# Designing a minibinder for a Pseudomonas DUF3156 family protein

The starting design is a helical minibinder of 84 residues that lies against the strands and loops of its target, a Pseudomonas DUF3156 family protein.

Target sequence: MNIFGNVERRAQQAFRHLCTQFGHAPSAEDPLQALDEQVGIERRLDYYVRRQFFSRIYKLDVRYALNMSTVPEGRAKWVKGRHWKSDQTALAAWLNQSPELTESLRNLDTEQVELSSEQGQVNLRVRPLPGCFVWTLLPPMHYFVRMKENEVALISGLPALLQARC

Starting binder: GPEDEKKMEELAESGDMEALVKFMAKKFKELMKQLEESEDSEEKKDLEEELDFVRDFFARQLIKGEYNGPYKKFIKLFIKYYFQ

Predicted structure:
């Protein structure tokens, strides 16, 4: 039984499904990557693979790059269910003053959300728990953690929420 | 079912990883056995749905734990109670 060959194929199918939900398709060069460019917004979807002896975990990584000059410089991390934290207090304050951004992130089950702002470029990284694909040998399973349409909408709407703060 | 869902959520909130893993491993084993022994298509459908719920919960716990170091402990405990 080629359980690893089947695992990779299933992970690619799950990623393709995610890309369709986001209105995109996987790259021809990398079936676990999708790149999209819109006016002033770059979006990247990846599966980042963590391999263990008894498991493979394909984690969804959503990255946005935006040109925004009004955002204080620095780096910030979202504290799940709470608020943004940053050593750059102006950035944390700027992010935390948006009730719409806060509400959106509180309604997402995320493992990691990070933002950086430097020289008019903002990079937002979201690693949601929905959208991940898991294979384990014991218990013997493969499971796609389904991303609901409202979760897709929340993630897709994050750049606009940042831009509305201009 | 609803009782199992509530129990798993309570165990996860308690922070008692061993109790949570013990419950999940036994539930997995029980459901897999019932599914294998079932000859009724509607019962099989219900068992598959219940198994999918446990799979979802297990997958979410494994994903959360993979980064921060409890993964090896989680798997070790799962093996312990699954083969008990």
């Amino acid at each position: 039984m080629n359980i690893f060959g089947n695992v990779e194929r299933r992970a690619q199918q799950a990623f393709r499904h995610l890309c369709t939900q986001f209105g995109h398709a996987p790259s021809a060069e990398d079936p676990l990557q999708a790149l999209d460019e819109q006016v002033g917004i770059e979006r990247r979807l990846d599966y980042y693979v963590r391999r263990q002896f008894f498991s493979r975990i394909y984690k969804l990584d959503v990255r946005y790059a935006l040109n925004m000059s009004t955002v204080p410089e620095g780096r910030a991390k979202w504290v799940k269910g709470r608020h943004w934290k940053s050593d750059q207090t102006a950035l944390a304050a700027w992010l935390n003053q948006s009730p719409e951004l806060t509400e959106s992130l509180r309604n997402l089950d995320t493992e990691q959300v990070e933002l950086s702002s430097e020289q008019g470029q903002v990079n937002l990284r979201v690693r949601p728990l929905p959208g991940c694909f898991v294979w384990t040998l014991l218990p013997p399973m493969h499971y796609f953690v389904r991303m609901k349409e409202n979760e897709v909408a929340l993630i897709s709407g994050l750049p606009a929420l940042l831009q509305a703060r201009c | 079912g609803p009782e199992d869902e509530k129990k798993m959520e309570e165990l996860a909130e308690s922070g008692d990883m061993e109790a949570l893993v013990k419950f999940m491993a036994k539930k997995f084993k029980e459901l897999m056995k019932q599914l294998e022994e079932s000859e009724d298509s509607e019962e099989k459908k219900d068992l598959e749905e219940e198994l999918d719920f446990v799979r979802d919960f297990f997958a979410r716990q494994l994903i959360k734990g993979e980064y921060n170091g409890p993964y090896k402990k989680f798997i070790k405990l799962f093996i312990k109670y699954y083969f008990q």

All structures and binding effects here are model predictions, and experiments might show something different.

Binder helix 3 supplies most of the interface. Its Ala59 and Ile63 rest on target Val134, Asp56 hydrogen-bonds to target Tyr143, Arg60 forms a salt bridge with target Asp109, and Glu66 pairs with target Arg50 and Lys59. Binder Phe28, Phe58, Phe78, Ile79 and Phe83 gather around a nonpolar stretch of the target running from Leu138 to Met141. This design is the first running best, and each trial mutates the running best of the moment.

## Trial 1

Q: Up, down or flat: predicted binding after Ala59 to Arg and Ile79 to Val?

A: Far down, so neither is kept. Binder Ala59 in helix 3 had rested on target Val134, and Ile79 in helix 4 on target Leu138, but the variant cannot be placed reliably. A long, charged arginine may not fit the nonpolar space an alanine occupied, though the two mutations are not separated.

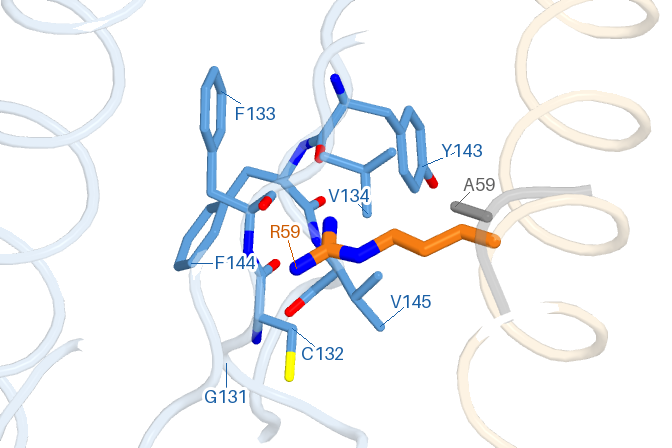
Ala59 to Arg, laid onto the earlier pose near target Val134 and Tyr143, with the old side chain gray, the new one orange and target residues blue. Each close-up shows one of several predicted models, with close polar atoms joined by dashes; some don't hold up in repeat predictions, and the text doesn't count them.

## Trial 2

Q: With Phe28 to Leu and Ala59 to Val, is the design predicted to bind more tightly or more loosely than the running best?

A: Neither, and the running best stands. In binder helix 2, Leu28 gives up the phenylalanine's contacts with target Pro139 and Met141. Binder Val59 keeps target Val134 and also reaches Tyr143. A loss and a gain may cancel, or both may be minor.

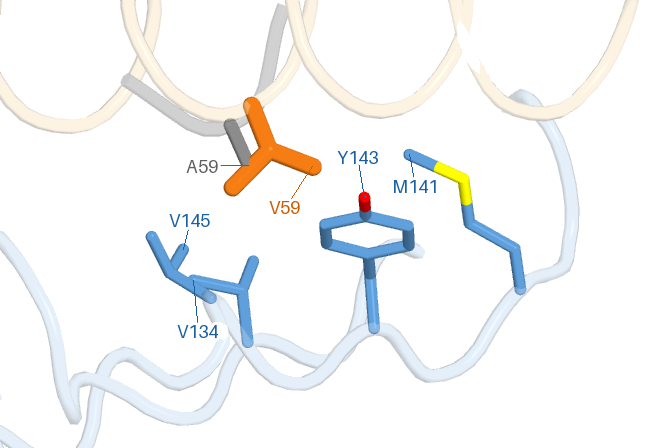
Ala59 to Val, beside target Val134 and Tyr143.

## Trial 3

Q: Is Arg55 to Lys a predicted upgrade?

A: Yes, an upgrade, and it is carried forward. In binder helix 3, lysine lies against target Met141 and Tyr143 just as arginine did. The difference is nearby: binder Asp52 now touches and hydrogen-bonds to target Tyr143, and binder Ala59 reaches the same ring. The slimmer lysine may let its neighbors settle closer.

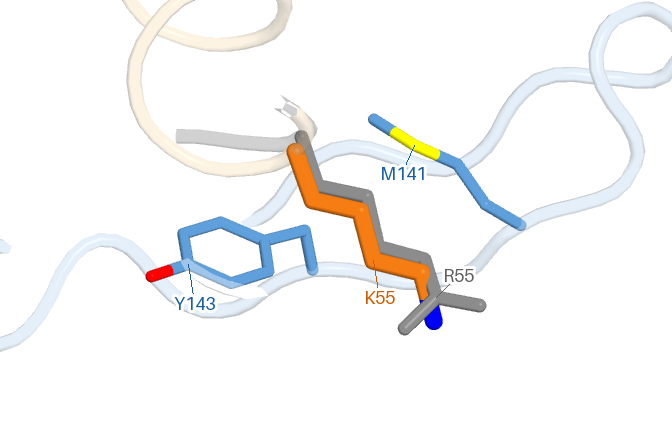
Arg55 to Lys, beside target Met141 and Tyr143.

## Trial 4

Q: In the model, do Phe28 to Met and Lys72 to Phe tighten or loosen the complex?

A: Neither, so both are dropped. The flexible binder Met28 keeps target Pro139 and adds Met141. In helix 4, where Lys72 had no lasting contact, phenylalanine only grazes target Gln52, while binder Tyr71 stops nestling against target Ser55. The added ring seems to find little to cover.

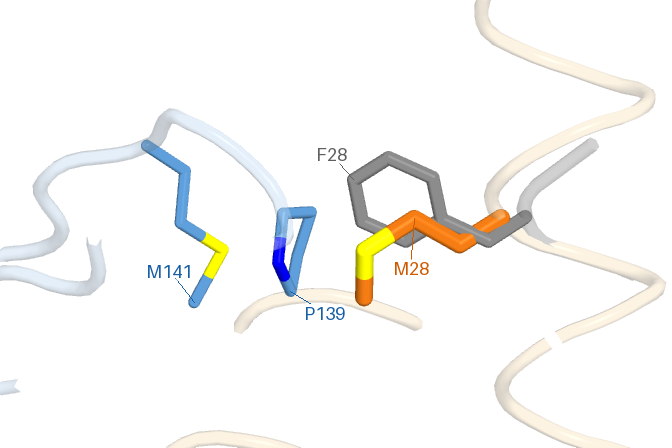
Phe28 to Met, beside target Pro139 and Met141.

## Trial 5

Q: Up, down or flat: predicted binding after Gln34 to Glu?

A: Flat, and the mutation is not kept. Neither side chain at this position in binder helix 2 engages the target, so the new negative charge appears to have nothing there to attract or repel.

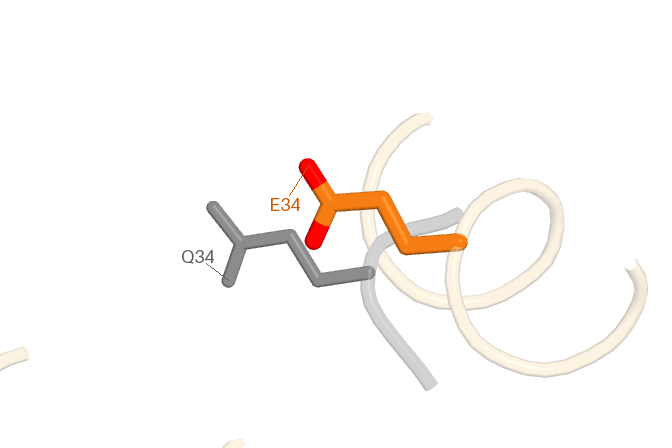
Gln34 to Glu, with no target residue near enough to draw.

## Trial 6

Q: Relative to the running best, is the variant with Phe53 to Ile and Pro70 to Lys a tighter or a looser binder in the prediction?

A: Much tighter, and both are carried forward. Neither binder position, 53 in helix 3 or 70 in helix 4, holds a contact with the target before or after. Elsewhere, binder Tyr71 gains a hydrogen bond to the backbone of target Phe54, and binder Glu66 meets target Gln52. However, binder Asp52 loses target Tyr143, and binder Lys64 comes near a like charge, target Lys80.

These mixed shifts do not explain so large a gain. Replacing a rigid proline might free the neighboring Tyr71, or the isoleucine might adjust the binder's own fold, but neither is tested alone.

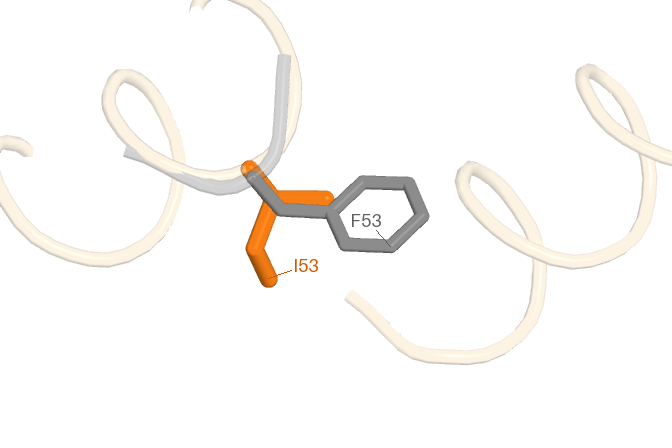
Phe53 to Ile, with no target residue near enough to draw.

## Trial 7

Q: Are Arg60 to Gln and Tyr67 to Lys a predicted upgrade?

A: No, a large downgrade, and both are discarded. In binder helix 3, Arg60 had paired with target Asp109 and lain along Leu129 and Val145, while Tyr67 rested on target Glu111 and Gln112. The variant has no dependable placement. Neutral glutamine cannot form a salt bridge and lysine has no ring, so either loss could be responsible.

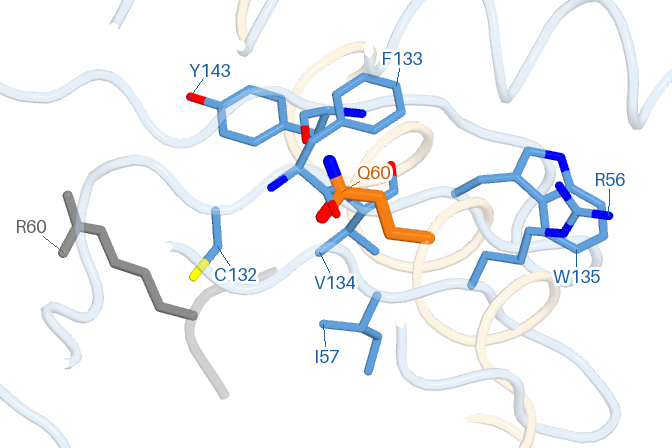
Arg60 to Gln, laid onto the earlier pose, with target Cys132, Val134 and Tyr143.

## Trial 8

Q: Does Glu49 to Lys tighten or loosen the modelled complex?

A: Neither, and the running best stays. This charge reversal in binder helix 3 has no direct partner on the target. Other contacts shuffle, with binder Leu62 trading target Ile57 for Thr136 and binder Phe28 reaching target Pro140, apparently to no net effect.

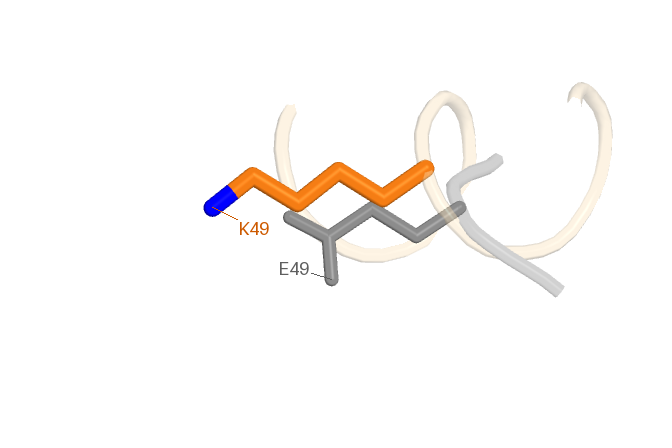
Glu49 to Lys, with no target residue near enough to draw.

## Trial 9

Q: Up, down or flat: predicted binding after Asp52 to Trp?

A: Flat, so Asp52 remains. In binder helix 3, tryptophan leans on target Tyr143, which the aspartate only brushed. Yet binder Ala59 loses target Val134, and binder Tyr71 loses its bond to the backbone of target Phe54 while gaining Ile57. The bulky ring may buy its contact by shifting others.

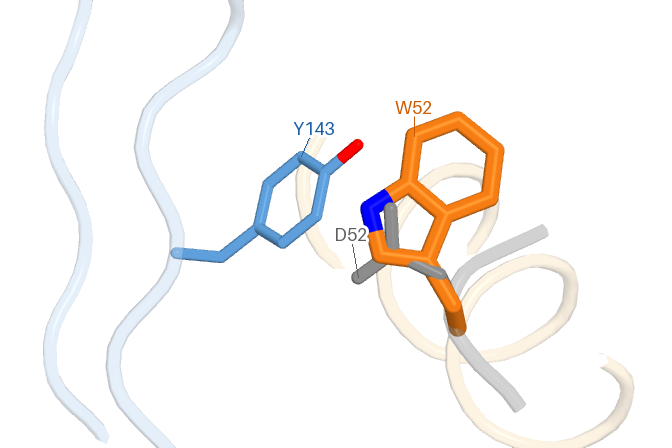
Asp52 to Trp, beside target Tyr143.

## Trial 10

Q: With Asp4 to Phe and Ile79 to Ala, is predicted binding tighter or looser than for the running best?

A: Tighter, and both are carried forward. Binder position 4, in helix 1, stays clear of the target, and Ala79 gives up the isoleucine's contacts with target Phe54 and Leu138. Meanwhile binder Phe28 gains target Pro140, binder Leu62 moves from target Ile57 to Thr136, and binder Lys64 leaves target Lys80.

Similar shifts brought no gain in trial 8, so the cause is unclear, and neither mutation can take the credit. Since position 79 can shrink this far, Arg59 looks the likelier problem in trial 1.

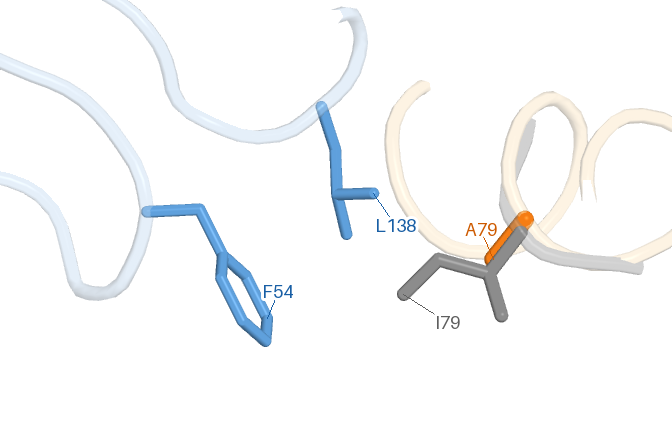
Ile79 to Ala, with target Phe54 and Leu138.

## Trial 11

Q: Do Lys55 to Leu and Phe78 to Leu make a predicted upgrade?

A: No, more of a sidegrade, and neither is kept. Binder Leu55 still lies on target Met141 and Tyr143, and binder Leu78 on target Leu138 and Pro139. Binder Asp52 replaces Asp56 as the hydrogen-bond partner of target Tyr143. Both mutated sites seem content with a nonpolar surface, without needing a charge or a ring.

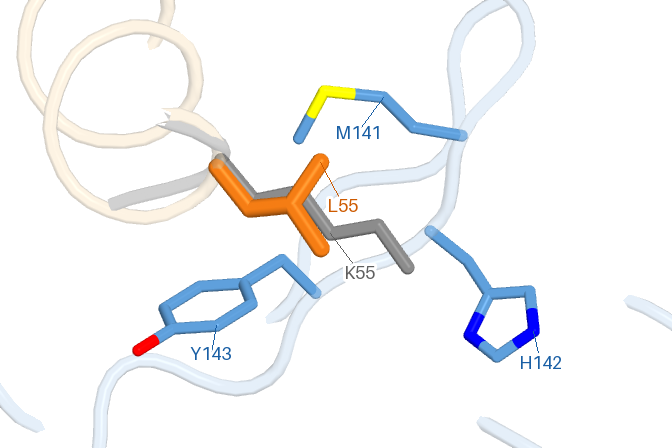
Lys55 to Leu, with target Met141, His142 and Tyr143.

## Trial 12

Q: In the model, do Arg60 to Lys and Leu62 to Ala tighten or loosen the complex?

A: They loosen it and are dropped. Binder Lys60 keeps target Leu129 but loses the salt bridge to Asp109, despite retaining a positive charge. Also in helix 3, Ala62 only skims target Ile57, Val134 and Thr136, where leucine sat firmly on Thr136. Binder Tyr71 loses its hydrogen bonds to the backbone of target Phe54 and Ser55. Either mutation could be the cause.

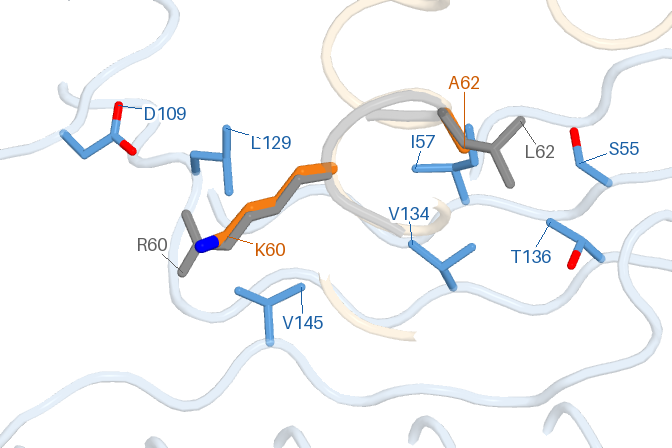
Leu62 to Ala and Arg60 to Lys, with target Asp109, Leu129 and Thr136.

## Trial 13

Q: Up, down or flat: predicted binding after Ala59 to Glu and Arg60 to His?

A: Far down, and both are rejected. Binder Ala59 had fitted against target Val134 and Tyr143, with Arg60 reaching target Asp109, but no trustworthy arrangement emerges for the variant. Glutamate would put a charge in a nonpolar spot, and histidine is shorter than arginine and mostly neutral. Their separate effects are unknown.

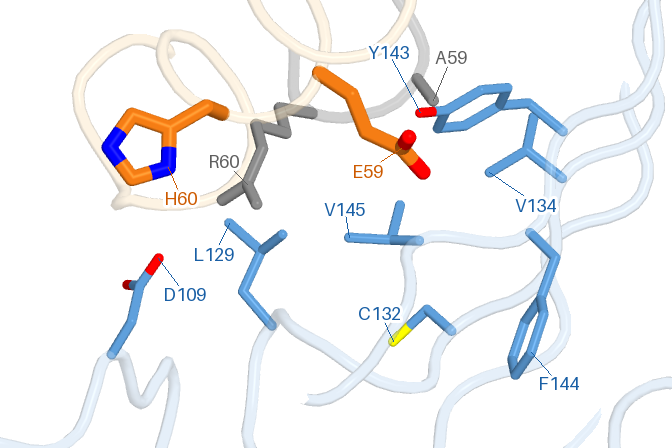
Ala59 to Glu and Arg60 to His, laid onto the earlier pose, with target Asp109, Val134 and Tyr143.

## Trial 14

Q: Relative to the running best, are Lys55 to Glu and Phe58 to His predicted to give tighter or looser binding?

A: Neither, so the design is left as it is. Binder Glu55 keeps target Met141 and Tyr143, suggesting that the carbon stem here matters more than the sign of the charge. Binder His58, also in helix 3, preserves the ring contacts with target Pro139 and Met141. It adds a hydrogen bond to the backbone of target Leu138, which may only repay the cost of burying a polar group.

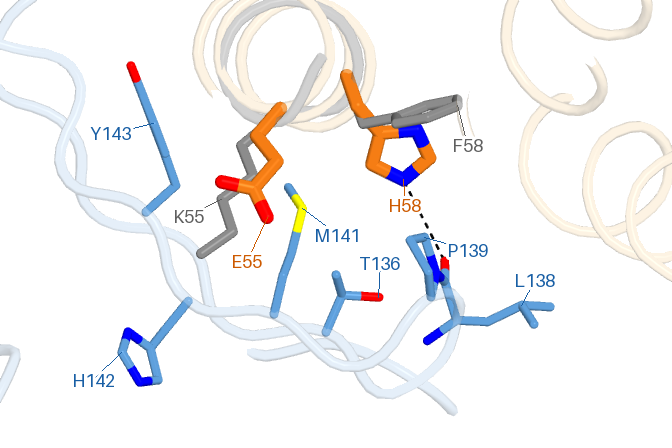
Phe58 to His and Lys55 to Glu, with target Leu138, Pro139, Met141 and Tyr143.

## Trial 15

Q: Is Glu66 to Asp an upgrade in the model?

A: No, a sidegrade, and Glu66 stays. The shorter acid in binder helix 3 keeps the salt bridge to target Arg50 and the hydrogen bond to Gln52, and adds a bridge to target Lys59. Binder Tyr67, however, loses target Lys59 and Arg127. This positive patch appears to accept either acid.

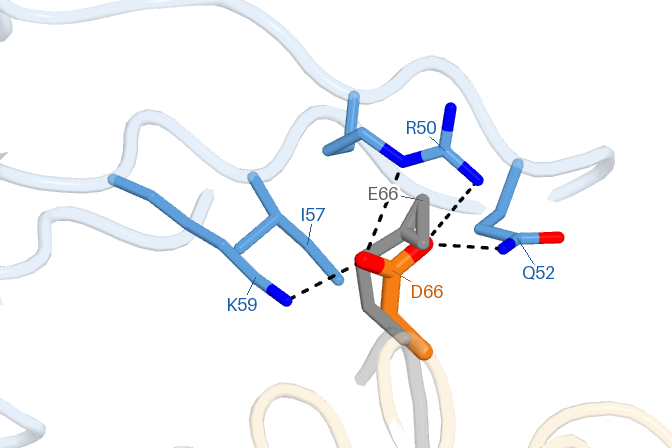
Glu66 to Asp, among target Arg50, Gln52, Ile57 and Lys59.

## Trial 16

Q: Do Tyr67 to Phe and Phe78 to Met tighten or loosen the predicted complex?

A: Neither, and they are not kept. Lacking the hydroxyl, binder Phe67 holds target Glu111 and Gln112 but lets go of Lys59 and Arg127. Binder Met78 still covers target Leu138 and Pro139, now joined by binder Tyr82. A ring may be enough at 67, and various nonpolar shapes seem to serve at 78.

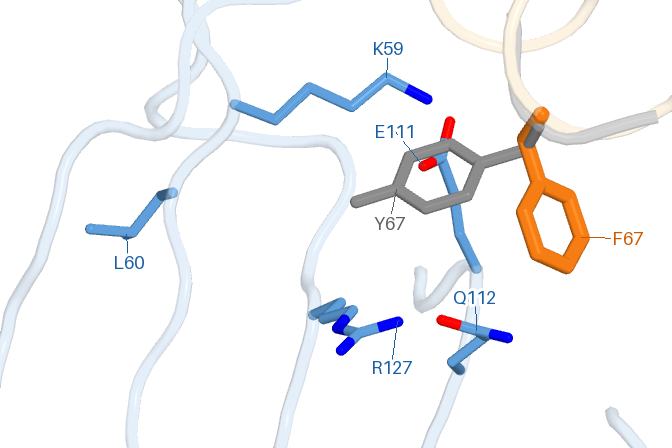
Tyr67 to Phe, with target Lys59, Glu111, Gln112 and Arg127.

## Trial 17

Q: Up, down or flat: predicted binding after Phe28 to Met and Ile75 to Leu?

A: Down, so both are dropped. Binder Met28 keeps only target Pro139, where the ring also covered Pro140 and Met141. In helix 4, Leu75 just brushes target Leu138, whereas isoleucine pressed on it and on Phe54. Binder Leu62 loses target Thr136, and binder Tyr71 loses its backbone hydrogen bonds. The earlier Met28 variant held level, which points tentatively to position 75, although the binder has changed since.

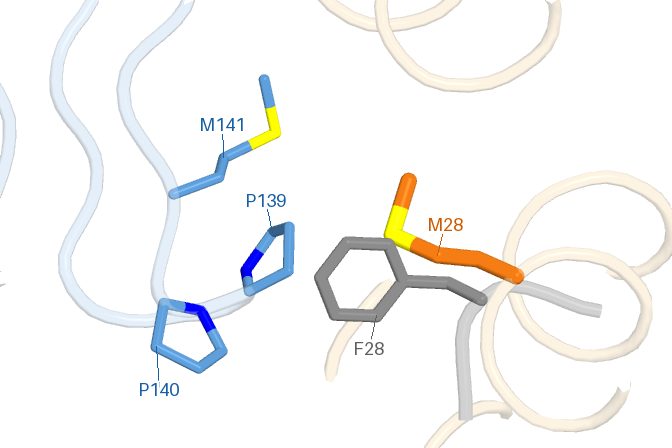
Phe28 to Met, with target Pro139, Pro140 and Met141.

## Trial 18

Q: Is the Leu62 to Ala variant predicted to bind more tightly or more loosely than the running best?

A: More loosely, and Leu62 stays. Alanine replaces a firm contact on target Thr136 with glancing ones, and binder Tyr71 again loses its bonds to the backbone of target Phe54 and Ser55, along with its contact on Gln52. The leucine's bulk probably supports this part of the interface. This mutation alone could account for trial 12, leaving the cost of Lys60 unsettled.

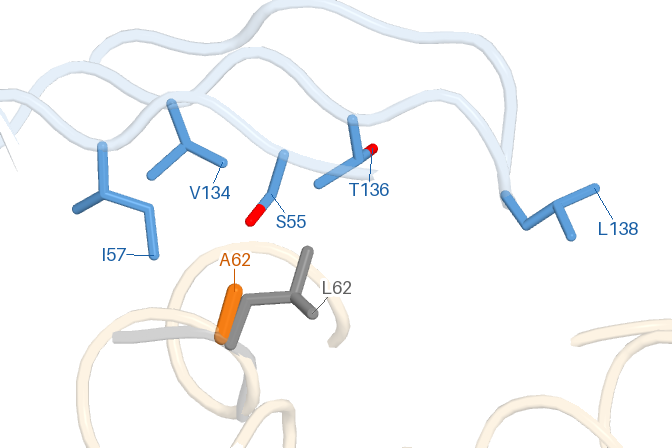
Leu62 to Ala, with target Ile57, Val134 and Thr136.

## The final design

The best design overall comes from trial 10 and carries Asp4 to Phe, Phe53 to Ile, Arg55 to Lys, Pro70 to Lys and Ile79 to Ala. It is predicted to bind far better than the start, with a confidently modelled interface. Of the mutated residues, only Lys55 stays in contact with the target, so much of the gain is probably indirect.

Final binder: GPEFEKKMEELAESGDMEALVKFMAKKFKELMKQLEESEDSEEKKDLEEELDIVKDFFARQLIKGEYNGKYKKFIKLFAKYYFQ

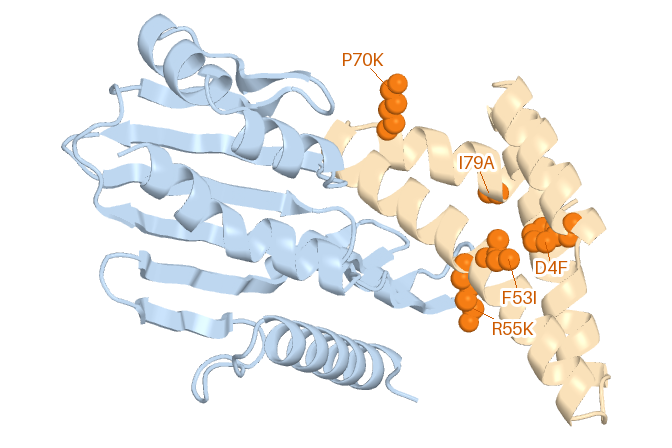
The final complex, with the target pale blue, the binder pale orange and side chains that differ from the start as orange spheres.

## What this target wants

The predictions favor a nonpolar center on binder helix 3: a small residue at 59 against target Val134 and Tyr143, leucine at 62 on target Thr136, and Ile63, never varied, on target Leu129, Cys132 and Val134. Position 55, over target Met141 and Tyr143, does better with lysine than arginine, and takes leucine or glutamate in paired changes.

Around that center, they favor arginine at binder position 60 for target Asp109, an acid at 66 for target Arg50, and an aromatic ring at 67 beside target Glu111 and Gln112. Binder Asp56 bonds to target Tyr143, and binder Tyr71 to the backbone of target Phe54 and Ser55. The target's stretch from Leu138 to Met141 suits rings or nonpolar side chains at binder positions 28, 58 and 78, with isoleucine the safer choice at 75.

The clearest change to avoid is shrinking binder Leu62 to alanine. Charged residues at 59 and replacements for Arg60 also accompany weaker predicted binding, though always alongside another mutation. Extra bulk at 52 or 72 and altered charge at 34 or 49 bring no predicted benefit.